Designing a binder for thioredoxin domain-containing protein 17

How can a small protein grip a surface that mixes charged side chains, greasy ones and exposed backbone? That is the problem posed by this site on thioredoxin domain-containing protein 17 from Cyclophyllidea, where each polar group buried must give up its water. Every structure and binding outcome here is a computer prediction, not a measurement.

Target sequence: MPAKQIYVRSHKEIEEKLEEIFASNGGQKVILLLEGSTDMTGESWNKACQEVETLLEPLLNSASEKTVFLMAEVGNEEAWRDEANFFKKHAIYKLTAIPTLFSFTGPESVAKRLDGPACLDKDALTEFFK

Starting binder, a 91-residue miniprotein: NLEEVYVVREEIFKLKEAKLERKGNKVIIKYINLKGEEEEIEGEIVNYEVEDYPFEEEFIVYFKDNKVFLIVEYEGEIYMNRLRRERRERR

Predicted starting complex, target first:
Amino acid sequence: MPAKQIYVRSHKEIEEKLEEIFASNGGQKVILLLEGSTDMTGESWNKACQEVETLLEPLLNSASEKTVFLMAEVGNEEAWRDEANFFKKHAIYKLTAIPTLFSFTGPESVAKRLDGPACLDKDALTEFFK
Amino acid sequence: NLEEVYVVREEIFKLKEAKLERKGNKVIIKYINLKGEEEEIEGEIVNYEVEDYPFEEEFIVYFKDNKVFLIVEYEGEIYMNRLRRERRERR
Repeated sequence: MPAKQIYVRSHKEIEEKLEEIFASNGGQKVILLLEGSTDMTGESWNKACQEVETLLEPLLNSASEKTVFLMAEVGNEEAWRDEANFFKKHAIYKLTAIPTLFSFTGPESVAKRLDGPACLDKDALTEFFK
Repeated sequence: NLEEVYVVREEIFKLKEAKLERKGNKVIIKYINLKGEEEEIEGEIVNYEVEDYPFEEEFIVYFKDNKVFLIVEYEGEIYMNRLRRERRERR
């Protein structure tokens, strides 16, 4: 019964996957997480991104198989500090914080989003997955 | 029916002055971090399916702090990659 989980490596892969899912017309609920990259020093440059992963685990495990969860990384801390970051500039994402969750109703249509600290609110997350 | 697969990220990190000790189902790695300090990490070896592995060498997959890692010894050096989990329909 758990959600499908797909790691996408670039914004182009996100777009291709969204088009594939919605072209299938299978009635799938599509959720995208954009978060920061991690490093190997044992420290996450963005602690909220690590916390959200823990909070999401039970929700993804209990979600319907018709739920597709996409996860992508927007870059390391230096890439995120760059105001030219693709995800900050892109008309659909317009990121101001990470982590950010999106719910899609079409390949270019966002129905809901949760930005930054809102992603750590368990009640908001539960409502988001409904 | 869904399969669970762990995917190798493009970034893989070479550990400085690393030493790996394996005791049964445990892995202990000591290395020098970016601040020049000695660090030690410990994890439990797991048998997860890994995709997009770029090396031909034997590797270890281990679990620590709710994260899954790949460790590869290649040409006398130890490399580490944090894996991402996928749950998808079987091919």

Mutations are always in the binder, and each design is built from and compared with the working design, the best so far.

Problem. Loop residue Glu10 grazes target Arg9, and strand residue Ile41 has no steady target contact. Rate E10P with I41K: helps, hurts or neutral?

Solution. The pair is predicted to help and enters the working design. Pro10 rests against target Tyr7, Lys41 hydrogen-bonds to the backbone of target Thr41, and binder Lys67, Arg82 and Arg84 gain contacts. Either mutation could be responsible.

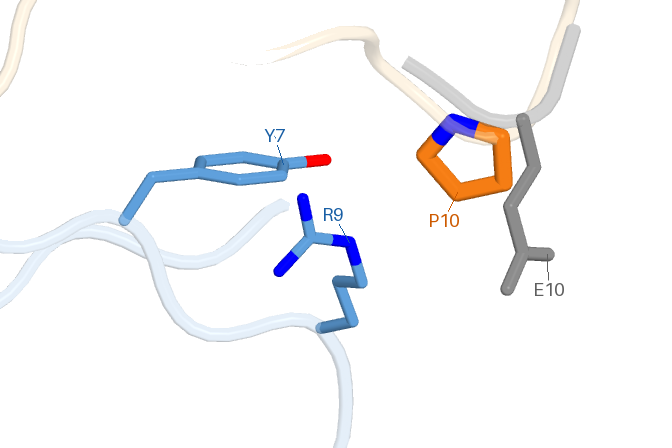
E10P beside target Tyr7 and Arg9, with the old side chain gray, the new one orange and target residues blue. Throughout, dashed lines are the polar contacts of just the one model drawn; a bond that most other predictions lack is treated as absent in the text.

Problem. Lys67, on a strand, forms a salt bridge with target Glu43. How does K67A compare with the working design?

Solution. It is predicted to underperform. Ala67 makes no steady contact, so the lost charge pair is the likely cost.

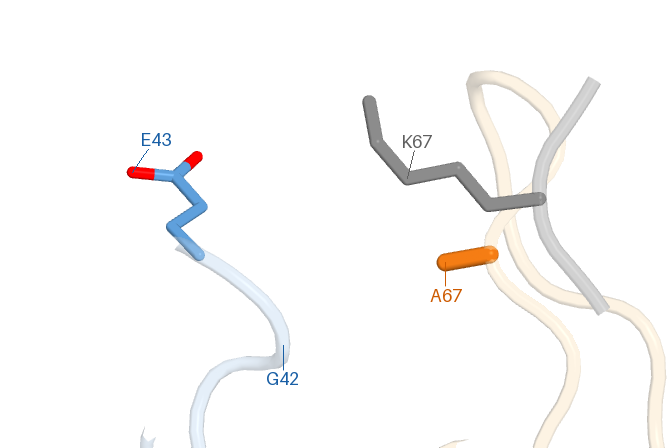
K67A with target Gly42 and Glu43.

Problem. Loop residue Glu11 brushes target Ser37 and Thr38. Does E11R improve or worsen binding?

Solution. It worsens predicted binding. Arg11 only skims target Asn76, and binder Arg82 and Arg84 lose touch with target Thr38. That shift recurs in unrelated designs, so the cause is unclear.

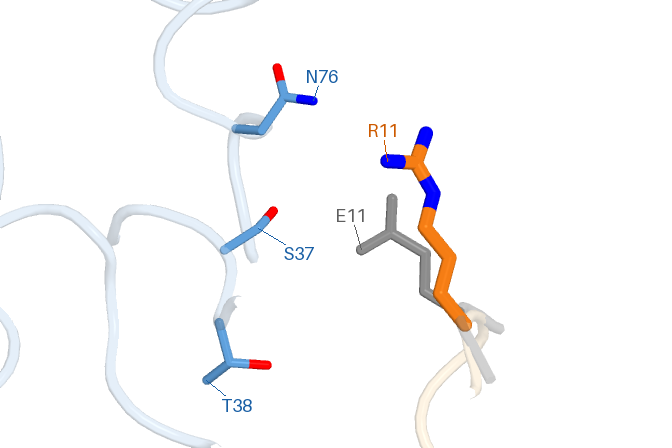
E11R with target Ser37, Thr38 and Asn76.

Problem. Strand residue Arg84 lies against target Tyr7 and Met71, hydrogen-bonds to Thr38 and pairs with Glu35, Glu53 and Glu73. Arg88 has no steady contact. Does R84I with R88S bind more tightly?

Solution. No, about as tightly in the model, and neither is kept. Ile84 retains Tyr7 and Met71 but loses the polar contacts, while Ser88 stays uninvolved. Nonpolar contact may be what counts at 84.

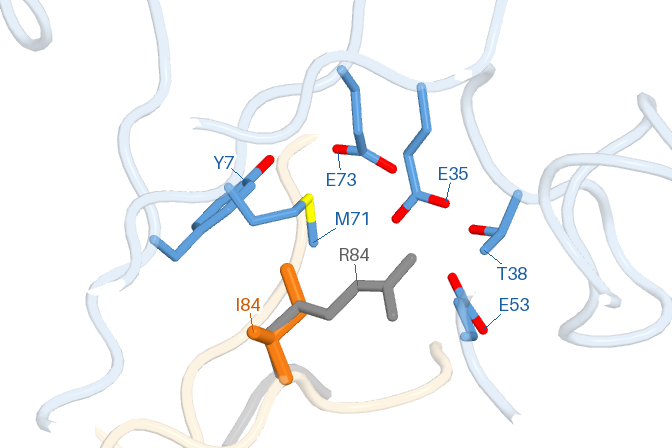
R84I with target Tyr7, Glu35, Thr38, Glu53, Met71 and Glu73.

Problem. Next along the strand, Arg85 forms a salt bridge with target Glu57. Would R85E be preferred?

Solution. No, the working design is predicted to bind far better. Glu85 merely grazes target Gln5, and its charge is probably repelled by Glu57.

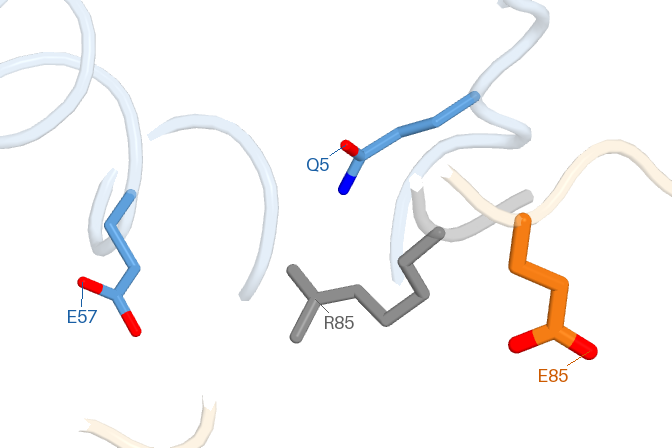
R85E with target Gln5 and Glu57.

Problem. Return to Lys67 and its partner, target Glu43. What is the expected outcome of K67E?

Solution. Greatly diminished predicted binding, with no reliable placement of the binder. Alanine only removed an attraction; glutamate probably adds repulsion too.

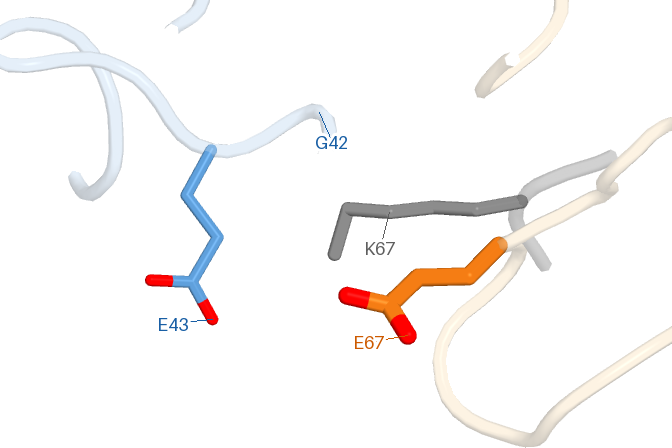
K67E with target Gly42 and Glu43.

Problem. Strand residue Val7 touches target Tyr7, and loop residue Phe13 covers target Asp39 and Met40. Rate V7W with F13R.

Solution. The pair badly hurts predicted binding, and the docking becomes uncertain. Tryptophan may crowd Tyr7, or arginine may suit Met40 poorly; this design cannot separate the two.

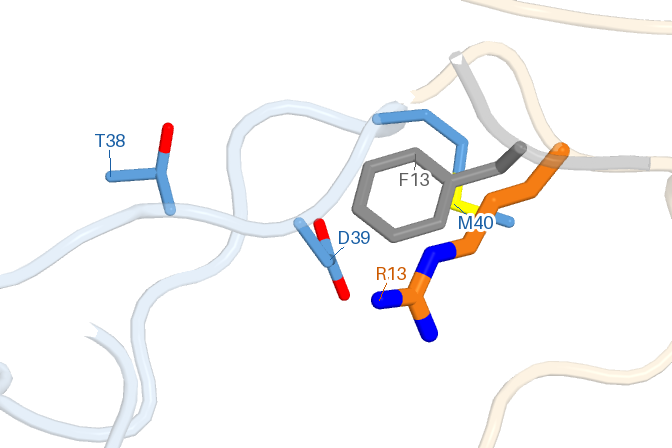
F13R with target Thr38, Asp39 and Met40.

Problem. Strand residue Glu86 lies along target Ile6 and Tyr7 and hydrogen-bonds to the Tyr7 backbone. Evaluate E86F against the working design.

Solution. It is predicted to fall far short, with no trustworthy arrangement of the complex. A phenyl ring cannot replace a carboxylate's hydrogen bond and may be too bulky here.

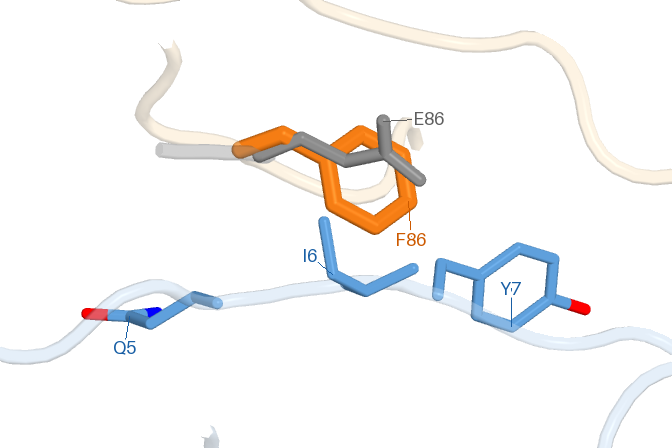
E86F laid onto the earlier design's pose, with target Gln5, Ile6 and Tyr7.

Problem. Loop residue Asn66 has no steady target contact. Does N66H improve or worsen binding?

Solution. It improves predicted binding and joins the working design. His66 settles against target Glu57, so the larger ring probably extends the interface.

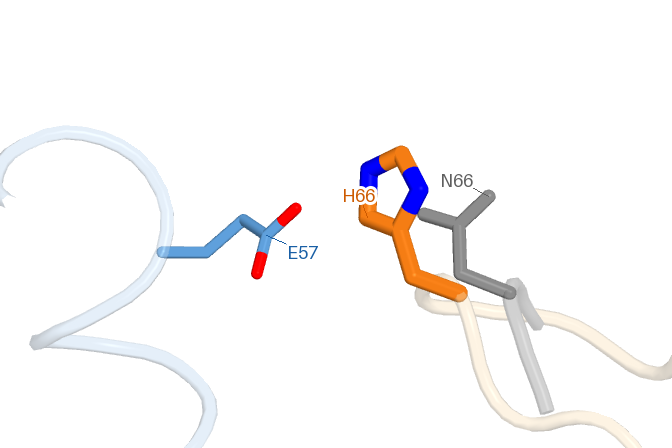
N66H with target Glu57.

Problem. Loop residue Leu15 lightly touches target Met40. Does L15P bind more tightly?

Solution. No, far less tightly in the model. Pro15 still grazes Met40, so its own contacts explain little. Proline may distort the loop carrying binder Phe13.

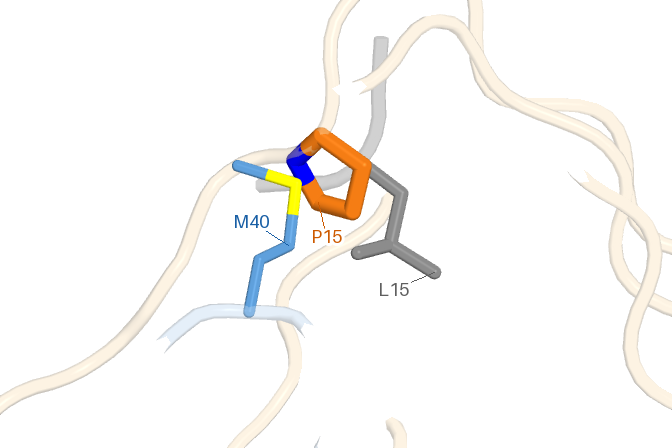
L15P with target Met40.

Problem. Strand residue Arg82 touches target Thr38, hydrogen-bonds to the Gly42 backbone and pairs with Glu53. On the next strand, Arg87 lies against target Pro2 and hydrogen-bonds to Gln5 and Asn61. Would R82V with R87Q be preferred?

Solution. No, the prediction strongly favors the working design, and the variant has no dependable binding position. Shorter, uncharged side chains probably cannot sustain these links, though either mutation could dominate.

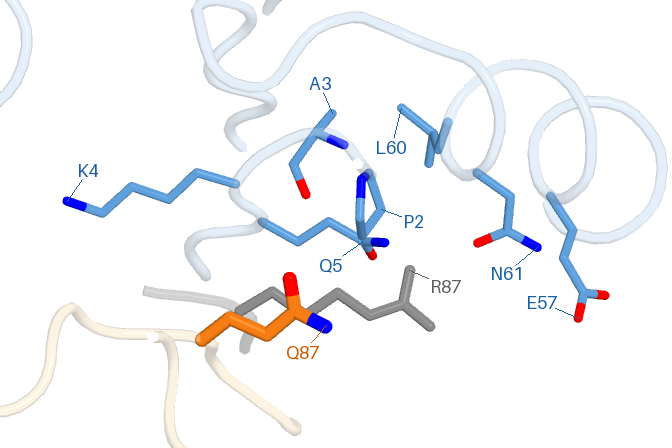
R87Q with target residues including Pro2, Gln5 and Asn61.

Problem. Glu11 now just brushes target Thr38, and strand residue Met80 rests on target Met40. What is the expected outcome of E11L with M80K?

Solution. Much weaker predicted binding, with the binder's placement unresolved. A charge against greasy Met40 is a plausible cause, but Leu11 may contribute.

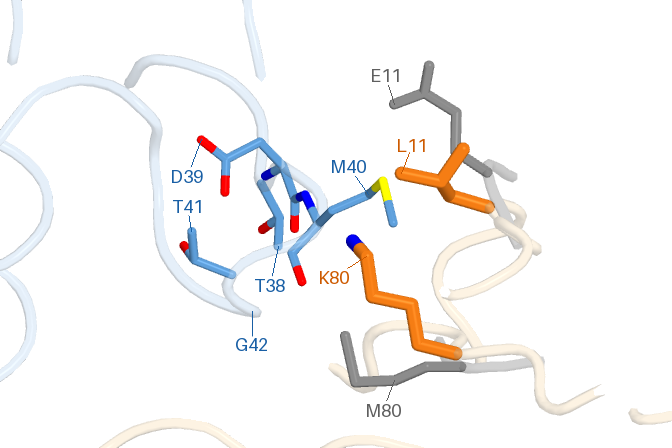
M80K and E11L laid onto the earlier design's pose, with target Thr38 through Gly42.

Problem. Phe13 covers target Asp39 and Met40. Rate F13S.

Solution. It is predicted to hurt. Ser13 still touches Met40 but loses Asp39, and a small polar side chain probably covers this patch poorly.

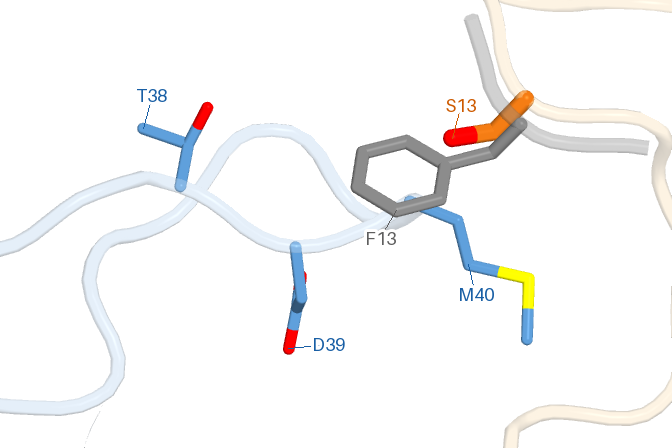
F13S with target Thr38, Asp39 and Met40.

Problem. Val7 sits against target Tyr7. How does V7D compare with the working design?

Solution. It is predicted to do far worse. Asp7 gains a salt bridge with target Arg9, but both it and binder Pro10 lose contact with Tyr7. The charge pair apparently cannot repay the lost nonpolar cover.

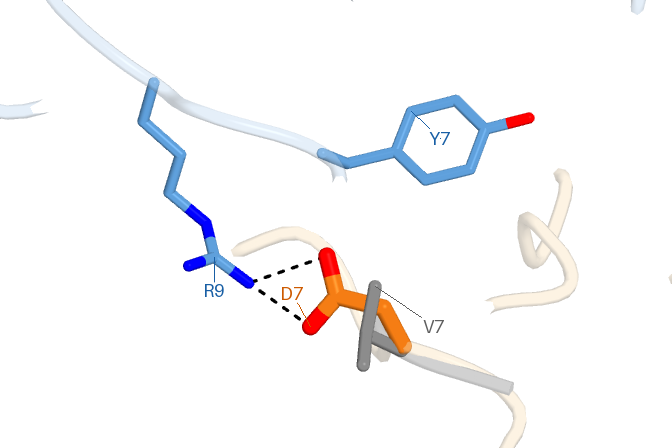
V7D with target Tyr7 and Arg9.

Problem. The binder's own Arg9, in a loop, contacts target Tyr7 and Thr38 and pairs with Glu73. Arg85 hydrogen-bonds to target Gln5 and pairs with Glu57. Does R9K with R85S improve or worsen binding?

Solution. It sharply worsens predicted binding. Lys9 keeps the same partners, whereas Ser85 loses Glu57 and only skims Gln5. Together with R85E, this casts suspicion on position 85 without clearing R9K.

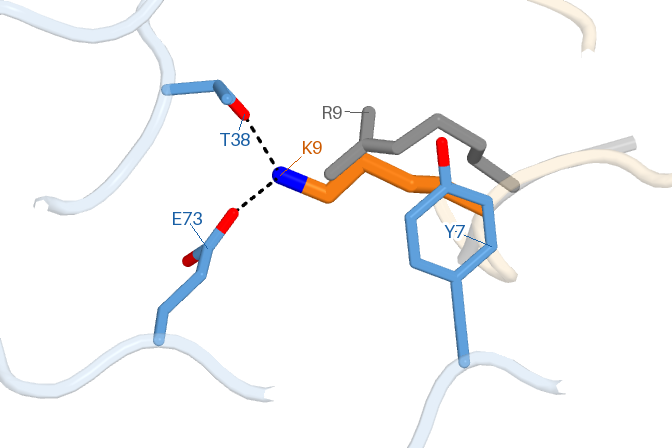
R9K with target Tyr7, Thr38 and Glu73, the old binder laid onto the new pose.

Problem. Strand residue Tyr31 touches target Met40 and hydrogen-bonds to its backbone, while strand residue Phe69 lies over target Gly42. Does Y31F with F69M bind more tightly?

Solution. No, predicted binding is about equal, and neither is kept. Both new residues retain their neighbors and also reach target Thr41, which may offset the lost hydrogen bond.

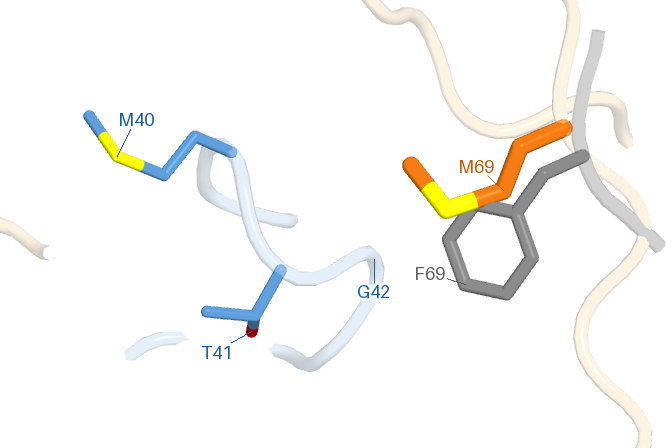
F69M with target Met40, Thr41 and Gly42.

Problem. Consider Phe13 again, over target Asp39 and Met40. Would F13H be preferred?

Solution. No, the working design is predicted to bind better. His13 touches both residues, so contacts alone do not explain the loss. As with serine, greater polarity may be the drawback.

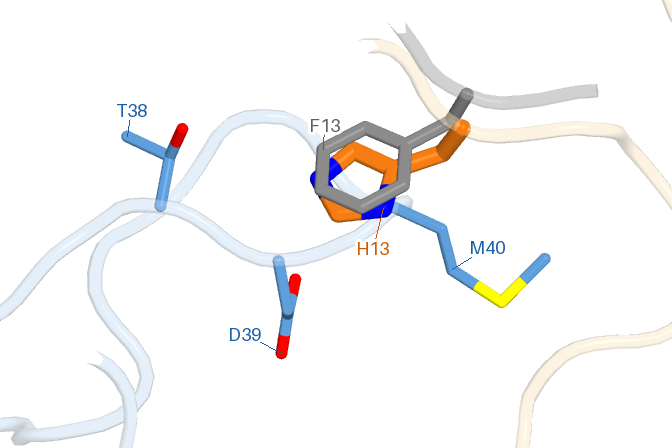
F13H with target Thr38, Asp39 and Met40.

The best design overall carries E10P, I41K and N66H, and its predicted binding is far better than the starting binder's, with a confidently modelled interface.

Final binder: NLEEVYVVRPEIFKLKEAKLERKGNKVIIKYINLKGEEEEKEGEIVNYEVEDYPFEEEFIVYFKDHKVFLIVEYEGEIYMNRLRRERRERR

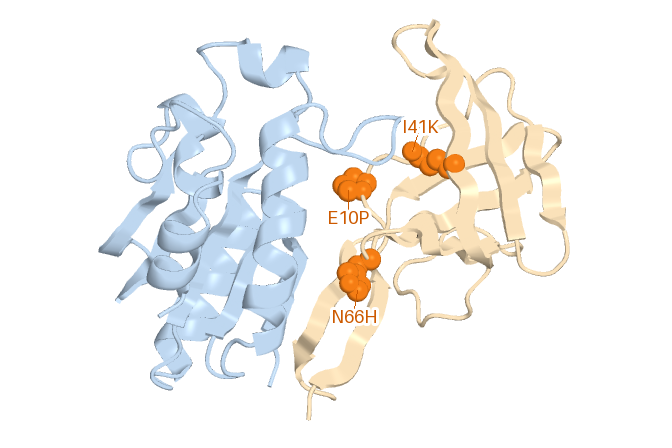
The final complex, with the target pale blue, the binder pale orange and side chains that differ from the start as orange spheres.

What does this target want? The predictions favor nonpolar cover for target Tyr7 and Met40, supplied by binder Val7 and Phe13, and probably by Pro10 and Met80. They favor positive charges facing the target's acids, Lys67 at Glu43 and Arg85 at Glu57, with His66 alongside. Binder Glu86 is best kept for its hydrogen bond to the target backbone. Arg82, Arg87 and Lys41 also make backbone hydrogen bonds and look worth retaining, though none is tested alone. Positions 31, 69, 84 and 88 appear more tolerant, at least in the pairs tried.

The predictions disfavor acids at binder positions 7, 67 and 85, polar residues at 13, arginine at 11, proline at 15 and phenylalanine at 86. A salt bridge gained at the expense of nonpolar contact with target Tyr7 looks like a poor trade.